# A nanobody against a DUF4286 family protein

The target was a DUF4286 family protein from Lacihabitans.

Target sequence: MLLENITFSVSKSNSAAFEAWIKGEIEDIRIWVEDIHSYKLLTEIDPESSNYSIQFTFSTKEQFDVFKQLHFDVLLSKAQNKFLGEILHFNTLLQKF

Starting nanobody, numbered sequentially rather than by an antibody scheme: QVQLQESGGGLVQAGDSLRLSCAASGRNLSLDIMGWFRQAPGKEREFVAASQRTEYYADSVKGRFTISRNNAKNTVYLQMNSLKPEDTAVYYCVAVIPGRRYGLLRGGMIIYWGQGTQVTVSS

Co-folded model of the target and the binder:
């Protein structure tokens, strides 16, 4: 089992807009992945930003690779456009042991 | 079982056009994703174009390549114009089906690949 974790960092002024937006994007993506889980980080990393963890699970590396090309890169491009580059992200691909 | 058959590859010169076709059998794919990936020698397979509700393209081919589909024939096409030597690759048709529409209890995707068709663009 593979897990792609995406941490999004947005300004606190954009938090409500991001939460509403990502919720809609997740519903469009849900049928393509095994599971999605979304979290808001309670640990404060930066006092001027809110941080979110969006987690996607896959059975195989091939599924992740196809998802990345068809959905993930599109999602990131939409985020940059919607938040005018005031959003950062960091990805970590994990394997369950 | 889905089977994908590509055709239309060949050797052409830079600036030429080619049209690839991929006929699918075993399932009506009108609600699913059909598309194209390519693999150049020594490189990983990379996305080219896909069709579902709308069309999606890799940045390197936007404006030069056009994906279209004929759902009645269960076939997807890739029109490749203004070809460049860097477009040289094996082109693979792909079908991507959500697991729930395939009858699985969970989400996820089922992926079918064609055998590939060689496109060679000489300078």
């Amino acid at each position: 089992m593979l897990l792609e974790n995406i941490t999004f960092s947005v300004s606190k002024s954009n938090s409500a807009a991001f939460e509403a937006w990502i919720k809609g994007e997740i519903e469009d993506i849900r049928i393509w992945v095994e599971d999605i889980h979304s979290y808001k980080l309670l640990t404060e990393i930066d006092p001027e930003s809110s941080n979110y963890s969006i987690q996607f699970t896959f059975s195989t590396k091939e599924q992740f690779d196809v998802f990345k090309q068809l959905h993930f890169d599109v999602l990131l491009s939409k985020a940059q456009n919607k938040f005018l580059g005031e959003i950062l992200h960091f990805n970590t691909l994990l394997q369950k042991f | 079982q889905v089977q994908l058959q590509e055709s239309g590859g060949g050797l052409v010169q830079a600036g030429d056009s080619l049209r690839l076709s991929c006929a699918a059998s075993g399932r009506n794919l009108s609600l699913d994703i059909m598309g194209w990936f390519r693999q150049a020698p020594g490189k990983e397979r990379e996305f080219v174009a896909a069709s579902q509700r709308t069309e999606y393209y890799a940045d390197s081919v936007k404006g030069r390549f056009t994906i279209s589909r004929n759902n009645a024939k269960n076939t997807v096409y890739l029109q490749m114009n203004s070809l460049k030597p860097e477009d040289t690759a094996v082109y693979y048709c792909v079908a991507v089906i959500p697991g729930r529409r395939y009858g699985l209890l969970r989400g996820g995707m089922i992926i079918y690949w064609g055998q590939g068709t060689q496109v060679t663009v000489s300078s």

All structures and binding effects described here were predicted by computation, and none was measured.

## CDR3, CDR2 and the edges of the site

Round 1 made the binder swaps Pro98Lys/Gly108Lys in CDR3. Pro98 had rested against target Ile31 and Trp32, while Gly108 had formed a backbone-to-backbone hydrogen bond with target Val33. Predicted binding was weaker, and the starting sequence remained the working design. The variant could not be placed reliably on the target. Long, charged side chains may have suited neither a nonpolar patch nor a close approach of backbones, though the two effects could not be separated.

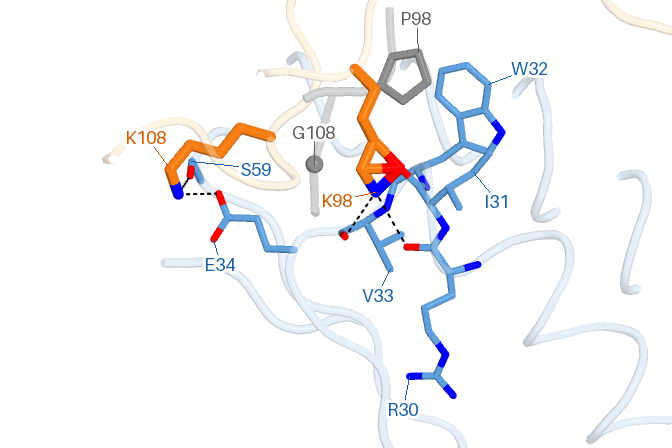
Pro98Lys/Gly108Lys near target Ile31, Trp32, Val33 and Glu34, with old side chains in gray, new ones in orange and target residues in blue. Dashes in these pictures mark polar contacts in a single prediction; the description keeps to bonds found in a majority of the models.

Round 2 tried Tyr57Ala/Gly107Trp. Binder Tyr57, in CDR2, had made no lasting contact, and Gly107 had only grazed target Ile31, Val33 and Glu34. The pair was predicted to strengthen binding and became the working design. The new residues touched the target lightly, Ala57 at Gln69 and Trp107 at Ile31 and Val33. Elsewhere, binder Phe37 gained contact with target Glu62 and Asp65, and binder Tyr56 with Gln69. Binder Val96 left target Trp32, and the hydrogen bonds from binder Gly108 to Val33 and Trp113 to Glu62 disappeared. The benefit may have come from a reseating of the whole nanobody, and neither swap could be credited alone.

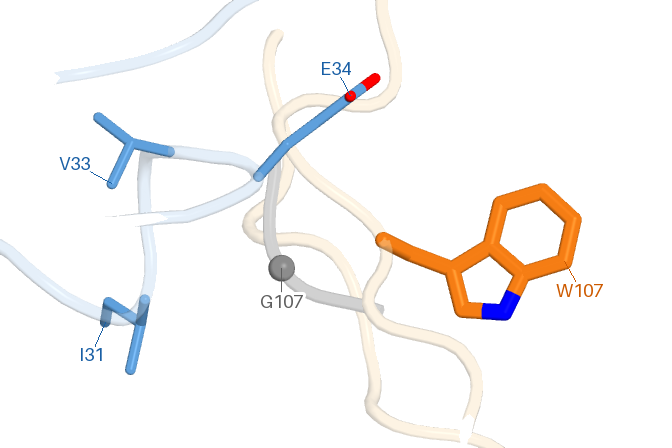
Gly107Trp beside target Ile31, Val33 and Glu34.

In round 3 the swaps were Tyr56Thr/Trp107Gly. Binder Tyr56 had lain against target Gln69 and Leu70, and Trp107 had brushed Ile31 and Val33. The variant underperformed in silico and was dropped. Thr56 held no stable contact, and Gly107 only skimmed target Val33 and Glu34. Binder Phe37 moved from target Glu62, Asp65 and Val66 to Gln69. Removing two aromatic rings plausibly undid the seating reached in round 2.

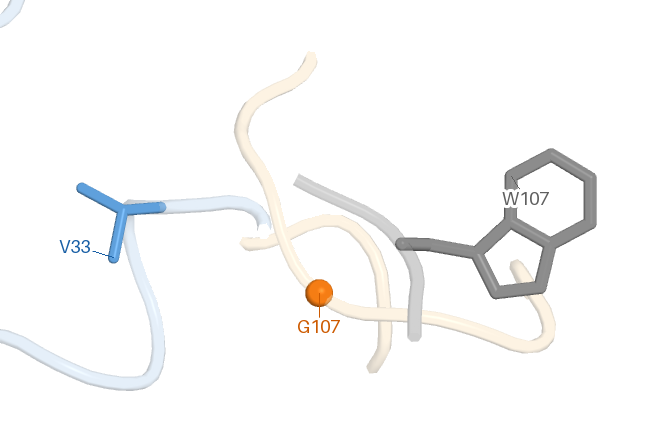
Trp107Gly next to target Val33.

## The surface around target Trp32 and Val33

Round 4 tested Ile33Thr alone. This CDR1 residue of the binder had nestled against target Trp32 and Leu70. The swap was predicted to diminish binding sharply and was not kept. Thr33 made only faint contact with both partners, while binder Phe37 lost target Glu62 and Asp65, and binder Tyr56 lost Gln69. Some contacts were gained, including the hydrogen bond from binder Trp113 to target Glu62, but they did not compensate. Threonine is branched like isoleucine but shorter and polar, so it probably covered this hydrophobic patch poorly.

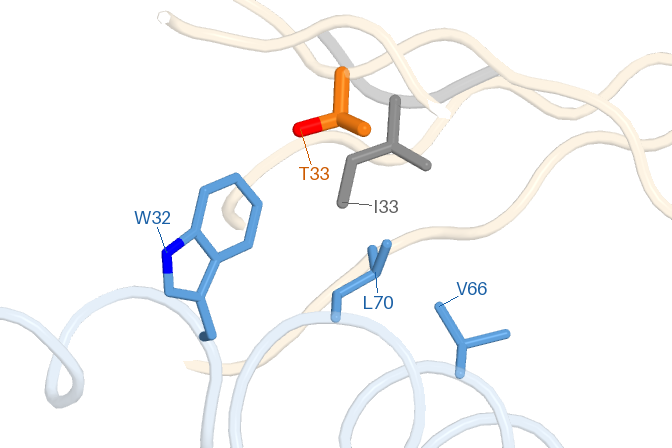
Ile33Thr with target Trp32, Val66 and Leu70.

Round 5 introduced Gly108Arg, at a binder position then in light contact with target Trp32, Val33 and Glu34. Predicted binding was much weaker, so the glycine stayed. No dependable bound arrangement emerged, even though target Glu34 might have offered arginine an opposite charge. The loop may have had no room for a side chain here, or may have needed backbone angles that glycine adopts most easily.

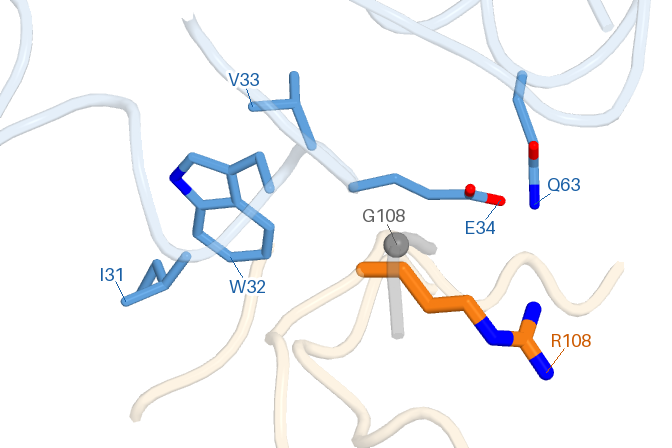
Gly108Arg among target Ile31, Trp32, Val33, Glu34 and Gln63.

Round 6 combined Arg106Val/Gly108Leu. Binder Arg106, which had formed a salt bridge with target Glu34 in the starting design, by now only grazed Glu34 and Asp35. Gly108 sat loosely by target Trp32, Val33 and Glu34. The variant came out far behind in the prediction and was discarded. Its placement on the target was uncertain. Losing the glycine could have been enough, although removing a positive charge near acidic residues may also have hurt.

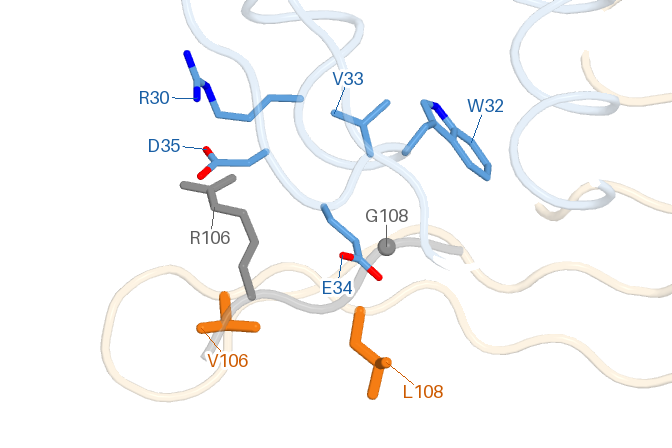
Arg106Val/Gly108Leu laid onto the earlier design's pose, near target Trp32, Val33, Glu34 and Asp35.

Round 7 examined Tyr56Phe/Trp107Ser. The binder's tyrosine had leaned on target Gln69 and Leu70, and its tryptophan had lightly touched Ile31 and Val33. These swaps were predicted to weaken binding, leaving the working design unchanged. Phe56 kept only target Leu70, and Ser107 formed a hydrogen bond to target Glu34. Binder Phe37 again lost target Glu62 and Asp65, and binder Val96 shifted from Val66 to Trp32. An exposed hydrogen bond competes with water and may have been poor payment for the missing hydroxyl and indole ring.

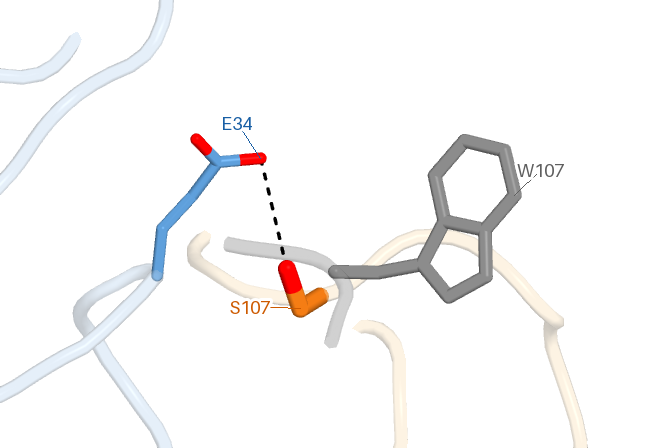
Trp107Ser beside target Glu34.

Arg106Ala/Gly108Tyr followed in round 8. Binder Arg106 had been at the fringe of target Glu34 and Asp35, and Gly108 at the fringe of Trp32, Val33 and Glu34. The pair underperformed badly in silico and was set aside. The prediction settled on no trustworthy complex. An aromatic ring apparently fitted position 108 no better than a charged or aliphatic chain, though the arginine had again been removed at the same time.

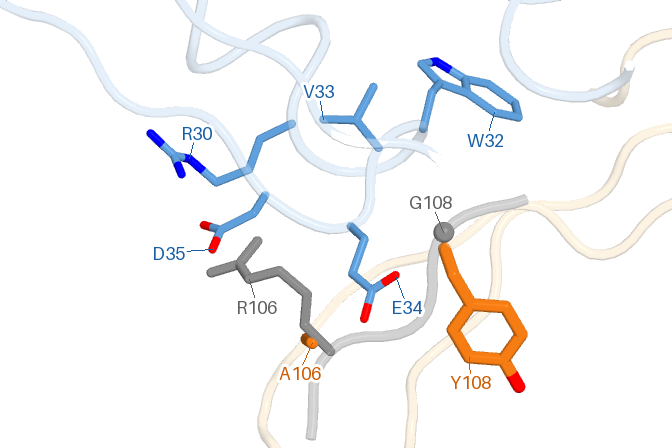
Arg106Ala/Gly108Tyr near target Arg30, Trp32, Val33, Glu34 and Asp35.

Round 9 made Gly108Thr/Ile111Thr. Binder Gly108 had skimmed target residues 32 to 34, and Ile111 had pressed against target Glu62 and Gln63. Predicted binding fell steeply, and neither swap was retained. The binding mode was again unresolved. Even a modest side chain may have been too much at 108, while threonine at 111 would have offered less nonpolar surface to the target helix.

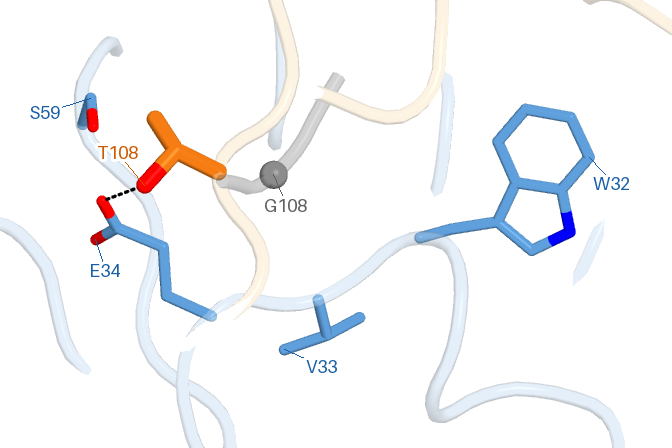
Gly108Thr with target Trp32, Val33, Glu34 and Ser59.

## CDR1, CDR2 and their surroundings

Round 10 paired Ile33Thr/Ala58His. Binder Ile33 had contacted target Trp32 and Leu70, whereas Ala58 had just reached Gln69. The variant came out behind in the prediction and was not adopted. Thr33 again met its partners only loosely, and His58 stayed marginal at target Gln69. Binder Tyr56 lost its packing with Gln69 but gained a hydrogen bond to the backbone of target Leu70. The deficit was milder than with Ile33Thr alone, so histidine may have offset part of it, although its own contact did not show how.

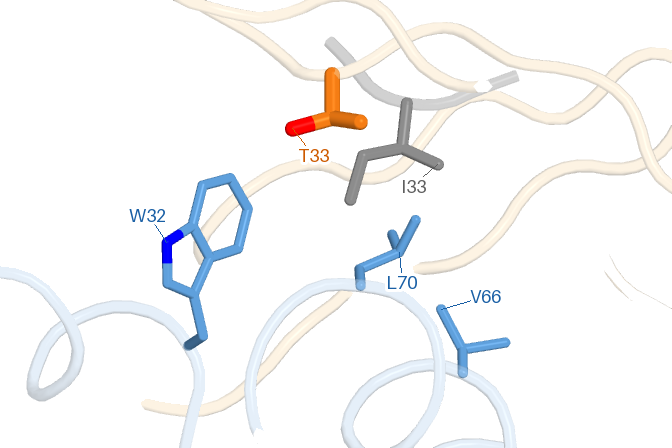
Ile33Thr facing target Trp32, Val66 and Leu70.

Round 11 changed only Leu31Ile, in the binder's CDR1, where the leucine had no persistent contact with the target. The swap was predicted to boost binding and joined the working design. The isoleucine had no persistent contact either, so the contacts did not explain the gain. Branching closer to the backbone might have influenced the shape of the loop.

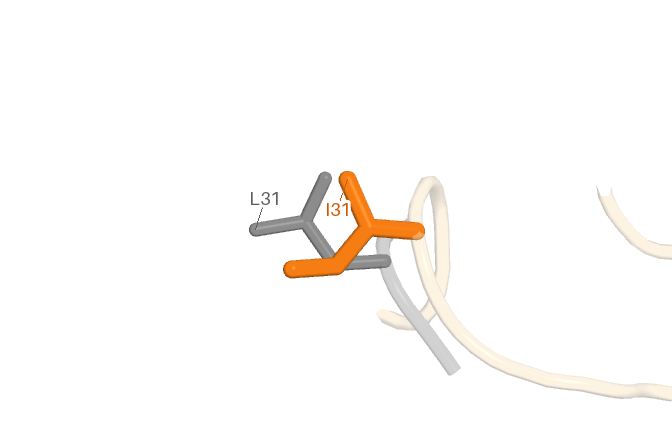
Leu31Ile, with no target residue close enough to be drawn.

In round 12 the binder received Ala57Gln/Ile97Trp. Ala57 had glanced off target Gln69, and Ile97, in CDR3, off target Trp32. Predicted binding was far weaker, and both swaps were abandoned. The variant had no well-defined position on the target. Both swaps added bulk, and tryptophan might have disturbed the base of CDR3, but either could have been responsible.

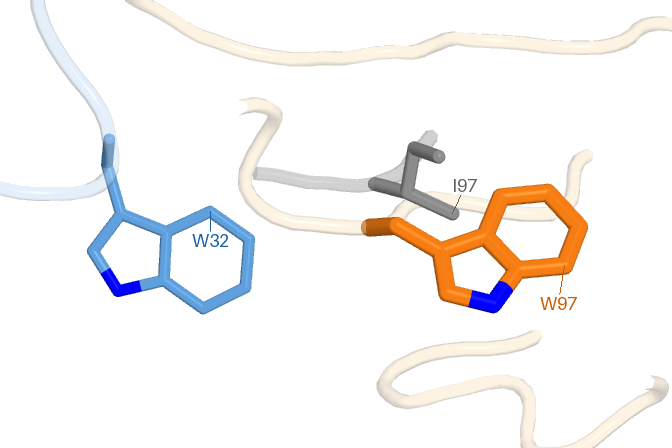
Ile97Trp near target Trp32.

## CDR3 and the helices around it

Round 13 tried Ile97Pro/Gly108Phe. Binder Ile97 had lightly touched target Trp32, and in the current working design Gly108 made backbone-to-backbone hydrogen bonds with target Ile31 and Val33. The pair was predicted to weaken binding greatly and was rejected. No credible docked structure resulted. A phenyl ring could have kept the two backbones apart, and proline, which is rigid and lacks an amide hydrogen, could have distorted the loop.

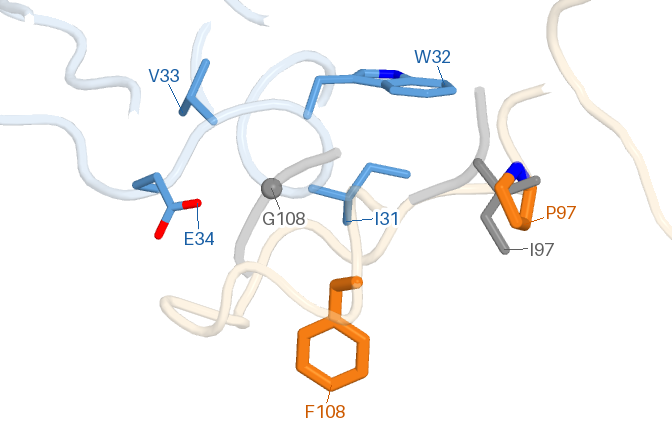
Ile97Pro/Gly108Phe laid onto the earlier design's pose, beside target Ile31, Trp32, Val33 and Glu34.

Round 14 tested Trp107Gln/Met109Leu. Binder Trp107 by now lay against target Arg30, Ile31 and Glu34. Binder Met109 reached among target Trp32, Gln63, Val66 and Phe67, with a backbone hydrogen bond to Gln63. The variant fell far behind in the prediction and went no further. It could not be positioned with any certainty. Earlier variants with glycine or serine at 107 had still docked, which cast some suspicion on Leu109, since a branched chain may not enter a space that suits flexible methionine. Neither swap was tested alone, however.

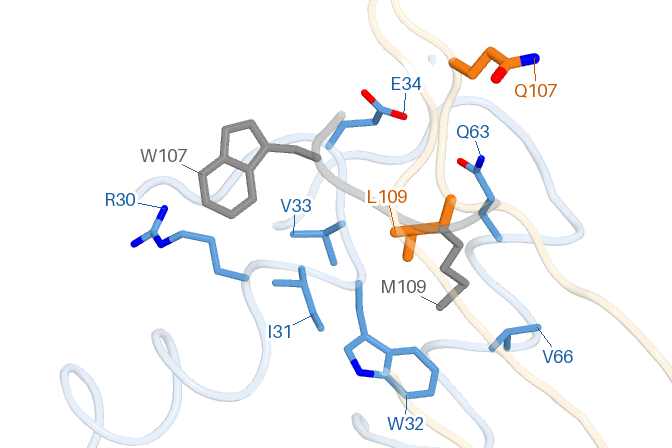
Trp107Gln/Met109Leu among target Arg30, Ile31, Trp32, Glu34, Gln63 and Val66.

Round 15 brought Val96Ile/Tyr102Leu. Binder Val96 had sat against target Val66, and Tyr102 had made no sustained contact. The pair outperformed the working design in silico and replaced it. Ile96 still met target Val66, Leu102 stayed clear of the target, and a backbone hydrogen bond between binder Arg45 and target Lys61 was lost. The extra carbon of isoleucine may have filled the space beside Val66 more snugly, but an indirect effect of Leu102 was also possible.

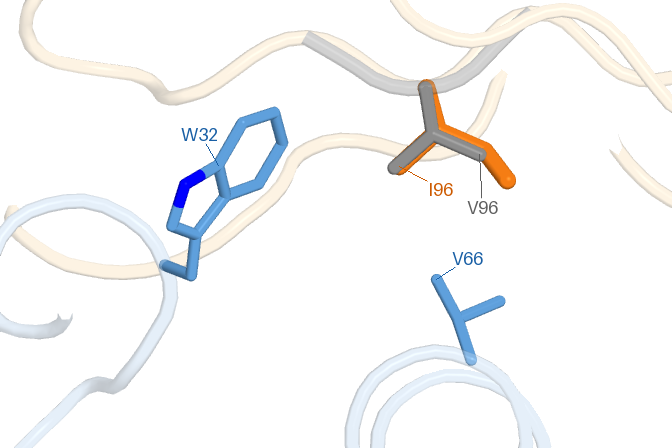
Val96Ile with target Trp32 and Val66.

Round 16 applied Gly108Arg/Ile111Val. Binder Gly108 had been hydrogen-bonded to the backbone of target Ile31 and Val33, and Ile111 had rested against target Glu62 and Gln63. The swaps were predicted to diminish binding severely and were not carried forward. The complex was left without a reliable geometry. Gly108Arg alone had done much the same in round 5, so little could be learned about valine at 111.

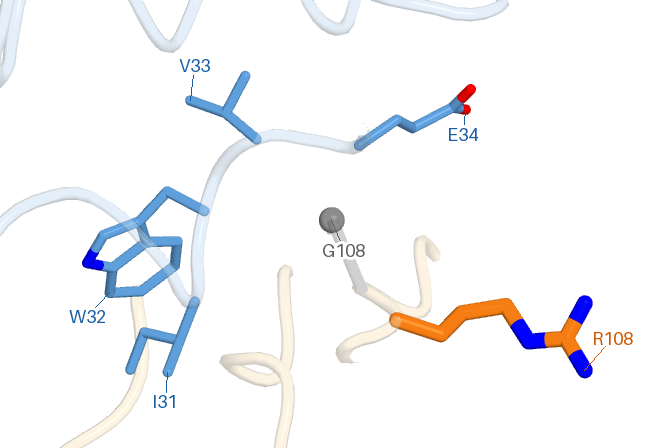
Gly108Arg laid onto the earlier design's pose, near target Ile31, Trp32, Val33 and Glu34.

Round 17 made Tyr56Val/Pro98Thr. Binder Tyr56 had covered target Gln69 and Leu70, and Pro98 had adjoined target Ile31 and Trp32. Predicted binding was much weaker, and the working design stood. Both new residues kept the same partners, so the contacts gave no clear explanation. Valine's smaller surface or the loss of proline's rigidity may have mattered.

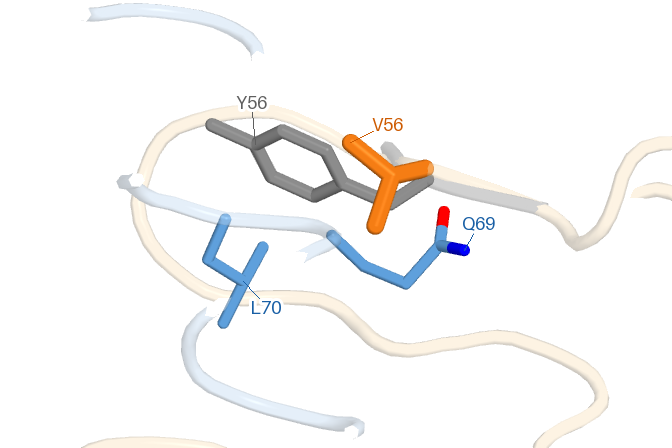
Tyr56Val beside target Gln69 and Leu70.

## The assembled interface

The best design overall was the one from round 15, carrying Leu31Ile/Tyr57Ala/Val96Ile/Tyr102Leu/Gly107Trp. Its predicted binding was far stronger than that of the starting nanobody, and its interface was modelled with confidence.

Final sequence: QVQLQESGGGLVQAGDSLRLSCAASGRNLSIDIMGWFRQAPGKEREFVAASQRTEYAADSVKGRFTISRNNAKNTVYLQMNSLKPEDTAVYYCVAIIPGRRLGLLRWGMIIYWGQGTQVTVSS

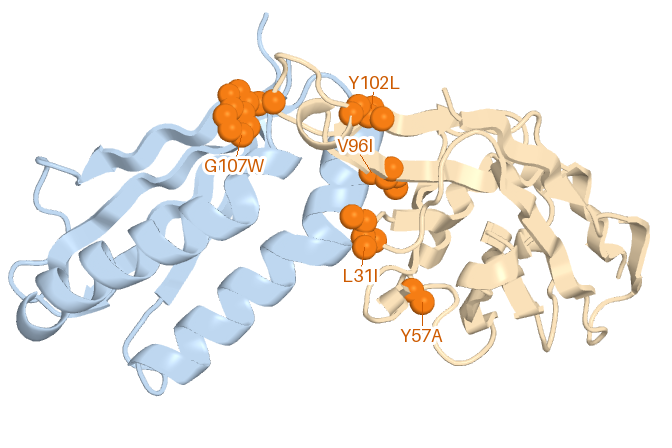
The whole final complex, with the target in pale blue, the binder in pale orange and the side chains that differ from the start as orange spheres.

The predictions favored nonpolar coverage of target Trp32, Val66 and Leu70. Binder Ile33 spanned Trp32 and Leu70, Ile96 met Val66, Pro98 lay against Ile31 and Trp32, and the slender Met109 fitted among Trp32, Gln63 and Val66. Of these, the case for a hydrophobic side chain was clearest at 33, where threonine was tested alone.

Aromatic binder residues bordered this core: Phe37 at target Glu62, Asp65 and Val66, Phe47 and Tyr56 at Gln69 and Leu70, Trp107 at Arg30, Ile31 and Glu34, and Trp113 at Glu62. Binder Ile111 added contact with target Glu62 and Gln63. The predictions preferred designs that kept Tyr56, Pro98, Trp107, Met109 and Ile111, although that evidence came from paired swaps.

Above all, the predictions favored glycine at binder position 108, where the loop paired with the backbone of target Ile31 and Val33. Every variant with a side chain there lost a dependable binding mode. They also argued against a small polar residue at 33 and, more tentatively, against trading the bordering aromatic rings for smaller groups.